Nanobody variants against a Micrococcales NUDIX hydrolase

The starting design was a nanobody (VHH) modelled against a helix, a strand and nearby loops of a NUDIX hydrolase from Micrococcales.

Target: MDVSFKAVLFDDAGRVLLGTNPRDEWELLGGRADPEDSGPADTITRELVEEAGVPIRVGHLIDIWYYDIPHEGRVAVASYLAHFIGPATLQASHEHSRLAFFSIDELDGLRMPSQYATTIRAAATYLHDRQQKGIQ

Starting nanobody: EVQLVESGGRLVRTGGSLRLSCAASGSLSGFHLVGWFRQAPGKEREVVALIVIYSGTTWHADFVKGRFTISRDNAKNTVYLQMNSLKPEDTAVYYCAAIGSPGQKDYWGQGTQVTVSS

Predicted starting complex, target first:
Amino acid sequence: MDVSFKAVLFDDAGRVLLGTNPRDEWELLGGRADPEDSGPADTITRELVEEAGVPIRVGHLIDIWYYDIPHEGRVAVASYLAHFIGPATLQASHEHSRLAFFSIDELDGLRMPSQYATTIRAAATYLHDRQQKGIQ
Amino acid sequence: EVQLVESGGRLVRTGGSLRLSCAASGSLSGFHLVGWFRQAPGKEREVVALIVIYSGTTWHADFVKGRFTISRDNAKNTVYLQMNSLKPEDTAVYYCAAIGSPGQKDYWGQGTQVTVSS
Repeated sequence: MDVSFKAVLFDDAGRVLLGTNPRDEWELLGGRADPEDSGPADTITRELVEEAGVPIRVGHLIDIWYYDIPHEGRVAVASYLAHFIGPATLQASHEHSRLAFFSIDELDGLRMPSQYATTIRAAATYLHDRQQKGIQ
Repeated sequence: EVQLVESGGRLVRTGGSLRLSCAASGSLSGFHLVGWFRQAPGKEREVVALIVIYSGTTWHADFVKGRFTISRDNAKNTVYLQMNSLKPEDTAVYYCAAIGSPGQKDYWGQGTQVTVSS
């Protein structure tokens, strides 16, 4: 079973970065491991530079879920909280025809698997809880 | 554990060129990114250029695009920054850094001063 490693990235306004895929759905950016990747953080770092032209720091694992894609099979989606190292200057790739930031309130209106919204909200809650408690 | 030592910073005239070197002692395994940051007096430190260690993919900040080029010599365990068409705005202390995996701290060099005069 394939694993896709995804990044949850928020801008300073708390909006999440998403991109469209060939099925015209919004998704978190990332992808599958290449042979040279030494682990999930390497995969995500490489994919974000390739897909959006942004360097990022990979952080906490948020969740893993099974995505059953019609006529393509099951993929495990592993999503990590990530942070921009520099400014969020985006450039679309072949895999994502559009890149955009969305507020959390906009997610339910998007053409996207509902579990991505669940993942993004969990990531936002994780960040908020750590800030409120002063715990890392 | 890794030590990073920058060299090559000096005074140069506007329009000039300069090459910075970052010699790594120790292994870069367990790090995802290596490259260059800079900090001018009174400003926040900013990322200049990075290499994804395992793939070799490079990234350059927009403000240096077409002027600076990052590269790496794996045999010498050294990262370079070729700086062309230098401007006074490029005046800063330049730091080499290795960005770690989750749970691993980042490592920073001591910095090297670049001064671009008019």

Every structure and effect on binding here was computed, not measured. Numbering is sequential along each chain, with no antibody scheme, and all mutations are in the nanobody.

H32 and L33 in CDR1, with V52, Y54 and S55 in CDR2, lay along the target's helix. The nanobody's L50 and W59 met target P55, its framework F37 covered target I85, and D106 in CDR3 paired with target R57.

1. The first mutant combined F to H at position 31, S to T at 55 and D to S at 106. The old residues respectively grazed target D42, rested on R46 and formed the salt bridge to R57. It came out far behind the start in the prediction. No reliable binding pose emerged, and no single mutation could be blamed.

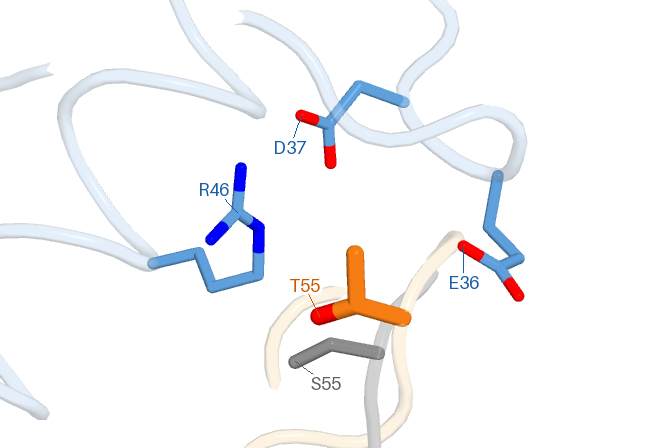
S to T at 55 near target E36, D37 and R46, with the old side chain gray, the new orange and target residues blue. Each close-up shows one of several predicted models, with close polar atoms joined by dashes; the description keeps to bonds found in a majority of the models.

2. S to Y at position 55 replaced the serine lying against target R46. This mutant was predicted to bind far more weakly. It could not be placed with confidence, perhaps because the ring was too bulky for the site.

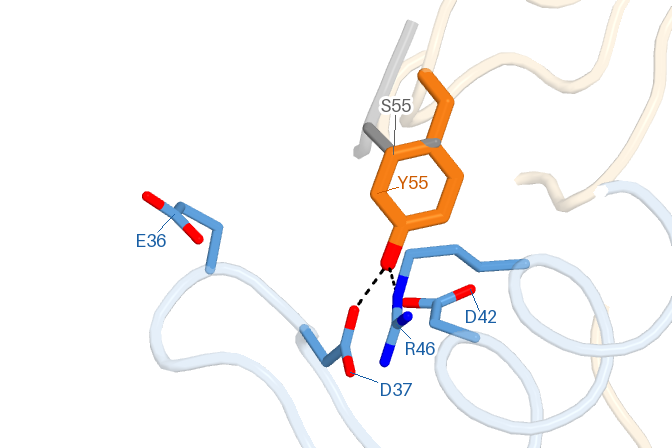
S to Y at 55 near target D37, D42 and R46.

3. L to M at position 50 altered a contact with target P55. The prediction was essentially unchanged, so leucine stayed. Methionine only brushed P55, a loss possibly offset by new contacts from nanobody D62 and K65 to target Q91, A92 and S93.

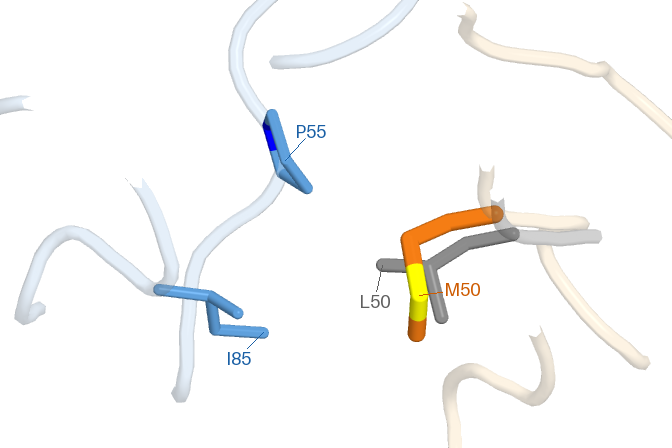
L to M at 50 near target P55 and I85.

4. L to Y at position 33 enlarged a residue that sat on target T45. It outperformed the start in silico and was kept. Tyrosine retained T45, reached target P55, I56 and I85, and hydrogen-bonded to the I56 backbone. That broader coverage probably helped, and nanobody D62 and K65 also engaged target Q91 to S93.

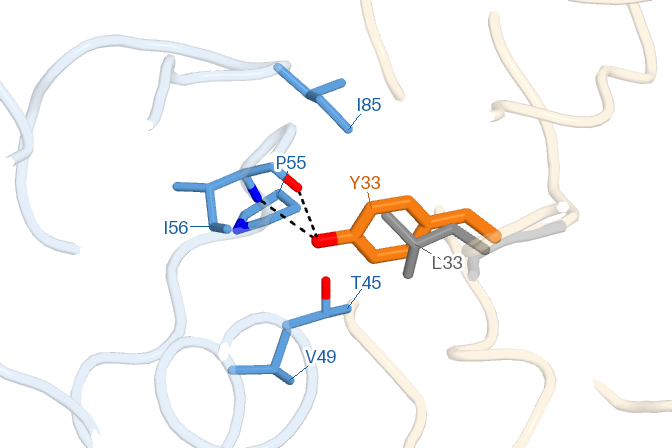
L to Y at 33 near target T45, P55, I56 and I85.

5. S to F at position 55 put a nonpolar ring where serine touched target R46. It fell far behind the best design so far in the prediction. Phenylalanine still met R46, but nanobody Y33, V52 and Y54 lost packing against target I56, T45 and S38, respectively, suggesting that its bulk unsettled the surrounding interface.

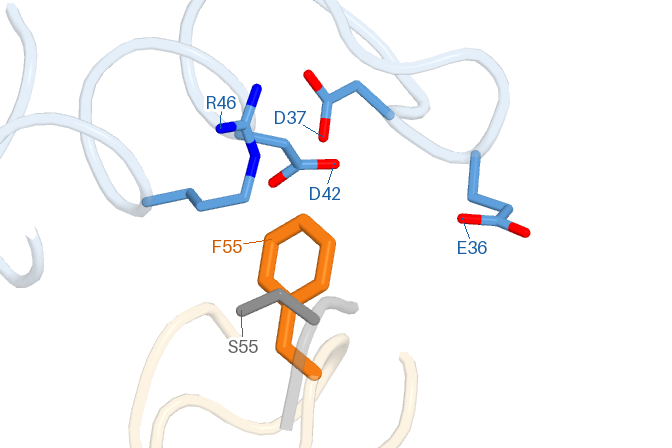
S to F at 55 near target D37, D42 and R46.

6. H to N at position 32 replaced a histidine that leaned on target A41 and hydrogen-bonded to D42. The mutant was predicted to bind more tightly and was carried forward. Asparagine kept only the D42 bond, so the contacts did not explain the gain.

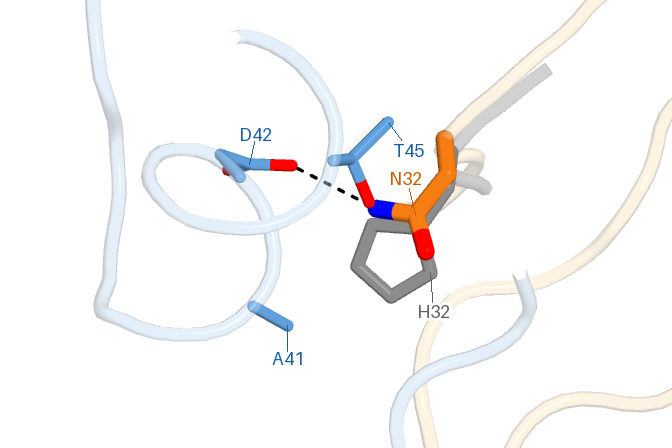
H to N at 32 near target A41, D42 and T45.

7. Next came N to A at position 32, Y to A at 54 and G to D at 103. N32 had bonded to target D42, Y54 had covered target S38 and D42, and G103 had no stable partner. The mutant came out about level in silico and was not kept. A32 skimmed target T45, A54 still met target D42, and D103 stayed free. Neither the N32 bond nor the Y54 ring seemed essential in this combination.

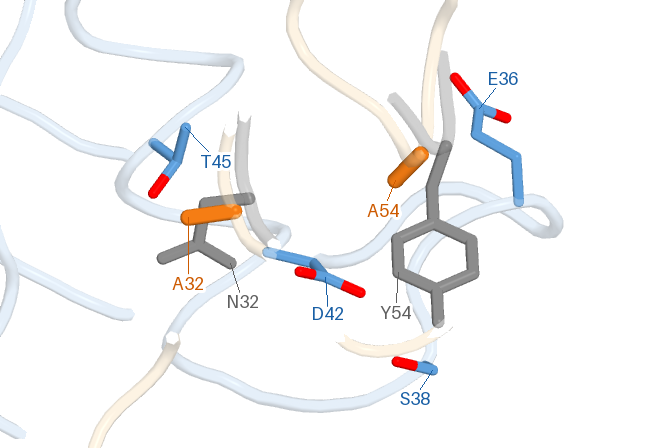
Y to A at 54 and N to A at 32 near target S38, D42 and T45.

8. This mutant carried I to V at position 99, G to L at 100 and D to G at 106. I99 and G100 had grazed target R57, I99 also brushed target I85, and D106 supplied the salt bridge. It greatly underperformed in silico. With no dependable pose, the cause within CDR3 remained unclear.

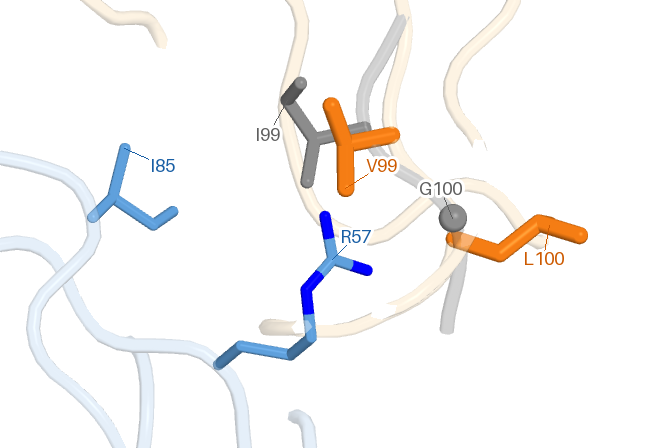
I to V at 99 and G to L at 100, overlaid on the earlier pose near target R57 and I85.

9. Y to F at position 33 accompanied V to W at 52 and W to Q at 59. Y33 had bonded to the target's I56 backbone, V52 lay on target T45, R46 and V49, and W59 spanned target V49, G53, P55 and Q91. Predicted binding was far weaker, with no convincing pose. The missing hydroxyl, crowding at 52 or the lost ring at 59 could each have contributed.

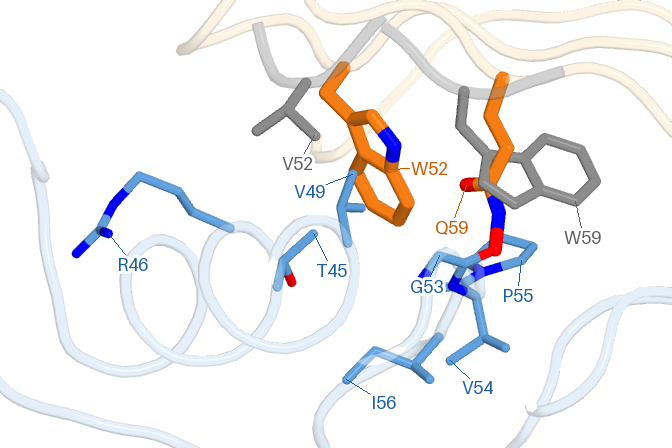
W to Q at 59 and V to W at 52 near target R46, V49, G53 and P55.

10. W to V at position 59 changed only that tryptophan, which both packed broadly and hydrogen-bonded to target Q91 and the G53 backbone. The mutation was expected to hurt binding severely. No trustworthy pose remained, plausibly because valine has neither the reach nor a side-chain hydrogen-bond donor.

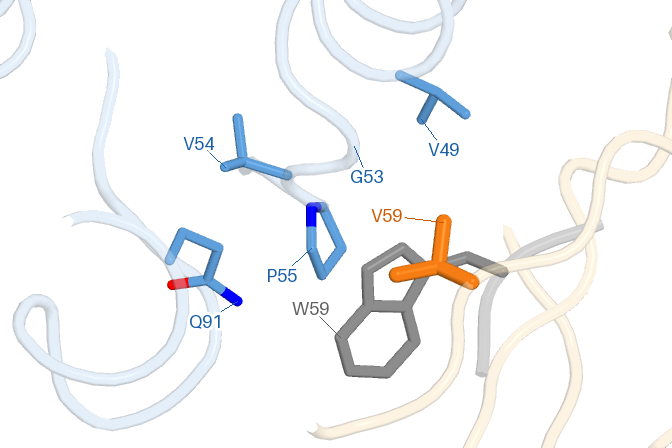
W to V at 59 near target V49, G53, P55 and Q91.

11. N to D at position 32 swapped the amide bonded to target D42 for a similarly sized carboxylate. The mutant came out far behind in the prediction. Its placement was uncertain, but repulsion between the two acids was a likely cause.

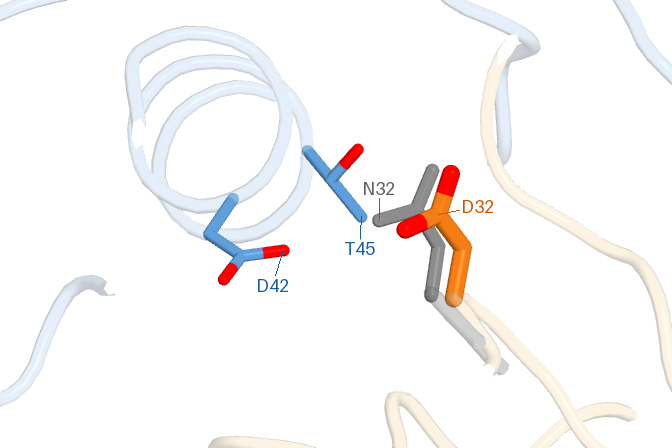
N to D at 32 near target D42 and T45.

12. S to W at position 55, I to L at 99 and D to N at 106 altered residues touching target R46, R57 and I85. The combination underperformed heavily in silico and gave no reliable pose. The earlier rings at 55 made tryptophan a suspect, although its effect was not isolated.

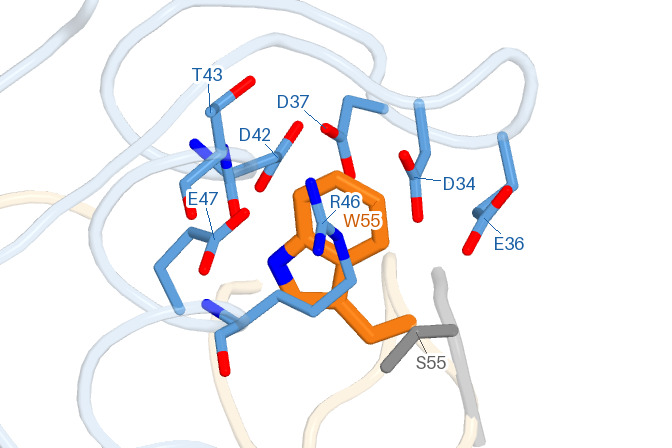
S to W at 55, overlaid on the earlier pose near target D37, D42, T43 and R46.

13. Y to L at position 54, S to T at 55 and T to Y at 57 replaced residues lying on target S38, D42, R46 and V49. Predicted binding was about the same, and the mutations were not kept. L54 met target E36, D37 and D42, while T55 and Y57 retained target R46 and V49. Position 55 apparently had room for threonine here.

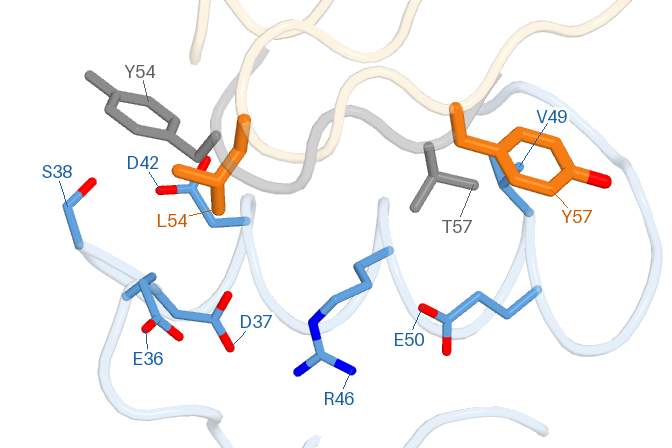
Y to L at 54 and T to Y at 57 near target E36, D37, D42 and V49.

14. V to S at position 52 and S to Y at 55 changed contacts with the target helix, while W to Y at 59 changed the ring spanning target V49, G53, P55 and Q91. The mutant was predicted to bind much more weakly. Y55 gained hydrogen bonds to target D37 and the D42 backbone, but S52 made no lasting contact and Y59 kept only target P55. Lost packing and bulk at 55 probably outweighed the new bonds.

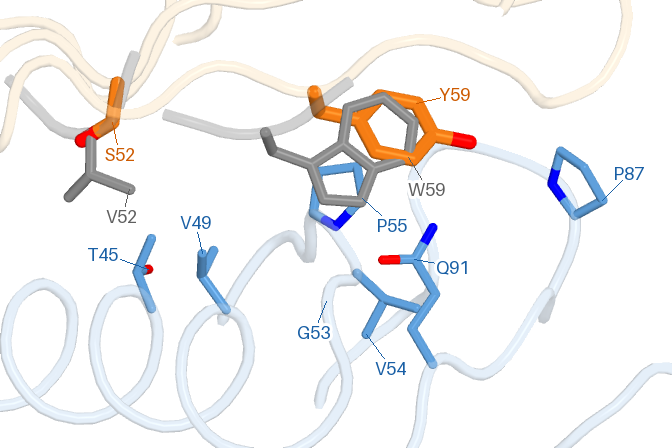
W to Y at 59 and V to S at 52 near target T45, V49, P55 and Q91.

15. Y to L at position 33 joined G to Y at 100 and D to E at 106. Y33 had covered target T45, P55, I56 and I85, while G100 grazed target R57 and D106 paired with it. This mutant came out ahead in the prediction and became the best design so far. The pose shifted: L33 met target T45 and P55, E106 lay on target I85 without the salt bridge, and Y100 had no consistent partner. Nanobody N32 gained a bond to target T45, and framework F37 and V47 reached target P55. The new seating may explain the gain, which could not be assigned to one mutation.

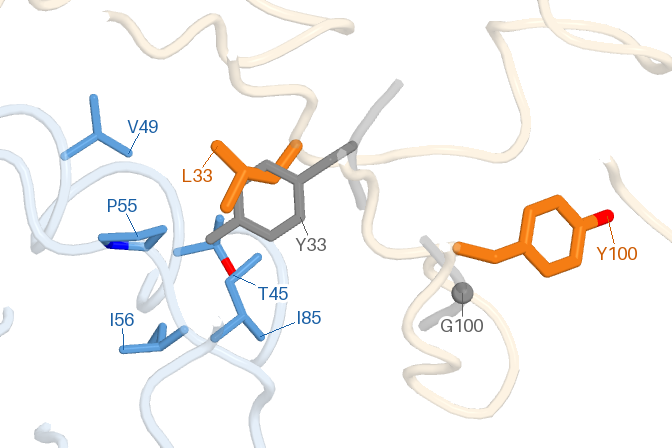
Y to L at 33 and G to Y at 100 near target T45, P55, I56 and I85.

16. N to Y at position 32, Y to H at 54 and I to F at 99 followed. N32 had bonded to target D42 and T45, Y54 to target D37 and the D42 backbone, and I99 had rested on target R57 and I85. The mutant trailed far behind in silico. The nanobody moved, with Y32 bonding to the target's V58 backbone, H54 to target S38, and F99 keeping only target R57. Nanobody L33, F37 and V47 all left target P55, a plausible cost.

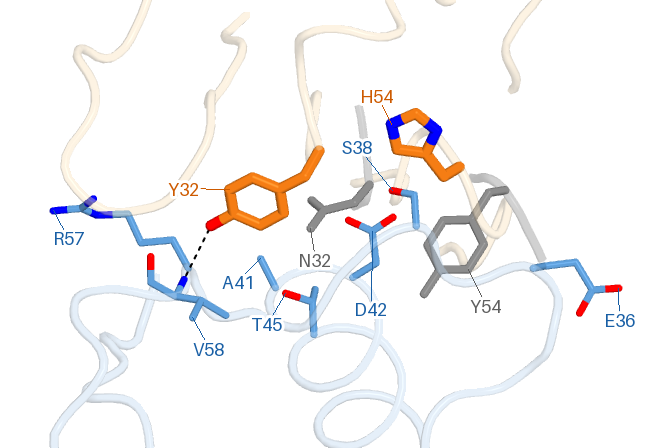
Y to H at 54 and N to Y at 32 near target S38, A41, D42 and V58.

17. L to Y at position 33, W to K at 59 and E to D at 106 were combined. L33 had touched target T45 and P55, W59 target G53 and Q91, and E106 target I85. Binding was predicted to be far weaker, and no clear pose formed. Losing tryptophan was a likely contributor, given the other replacements at 59.

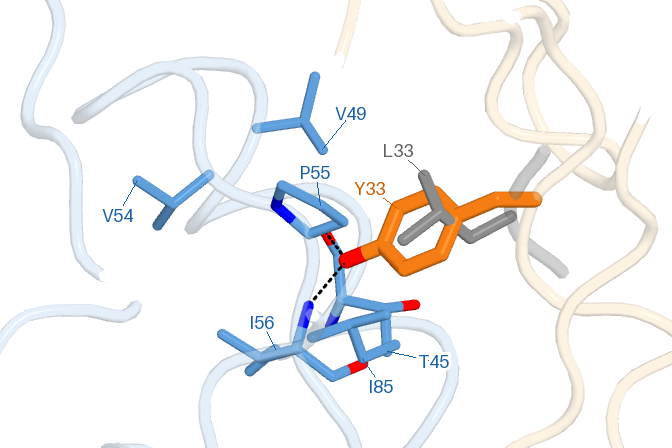
L to Y at 33 near target T45, V49, P55 and I85.

18. L to Y at position 33 and E to D at 106 were instead paired with Q to R at 104, where glutamine had packed against target V58 and bonded to its backbone. This mutant greatly underperformed in silico. The pose shifted, restoring the Y33 bond to target I56 and the D106 bridge to target R57. However, R104 found no steady partner and framework F37 and V47 left target P55, losses that probably outweighed the recovered contacts.

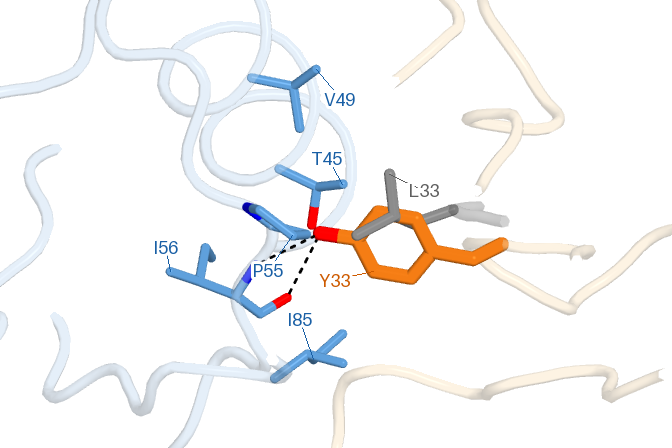
L to Y at 33 near target T45, P55, I56 and I85.

Mutant 15 was the best overall, with a confidently modelled interface and predicted binding far ahead of the start. It carried H to N at position 32, G to Y at 100 and D to E at 106, with position 33 back to leucine.

Final nanobody: EVQLVESGGRLVRTGGSLRLSCAASGSLSGFNLVGWFRQAPGKEREVVALIVIYSGTTWHADFVKGRFTISRDNAKNTVYLQMNSLKPEDTAVYYCAAIYSPGQKEYWGQGTQVTVSS

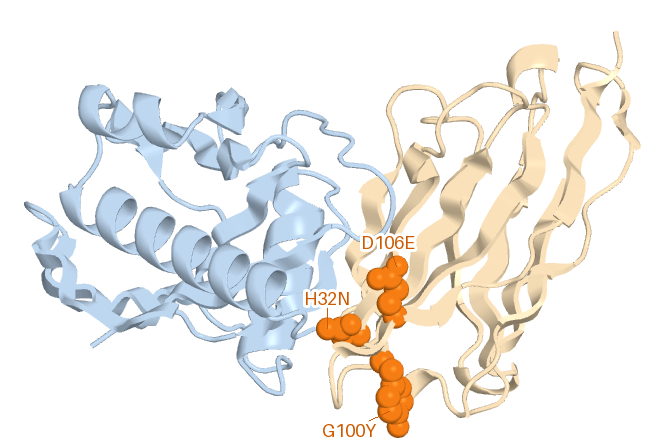
The final complex, with the target pale blue, the nanobody pale orange and side chains differing from the start as orange spheres.

The predictions favored hydrophobic cover over target V49, P55 and I85, supplied by nanobody L33, F37, V47, L50, V52 and I99, with tryptophan at 59 beside target G53 and Q91. Around that patch they favored neutral hydrogen-bonding groups: N32, Y54 and S101 toward the target's acidic D37 and D42 region, and Q104 toward its V58 backbone. Position 54 appeared adaptable in the earlier pose. The choices at 33 and 106 went with the pose, tyrosine and aspartate in the earlier one and leucine and glutamate in the final one, which needed no salt bridge to target R57. The predictions argued against an acid at 32, an aromatic ring at 55 and giving up the tryptophan at 59.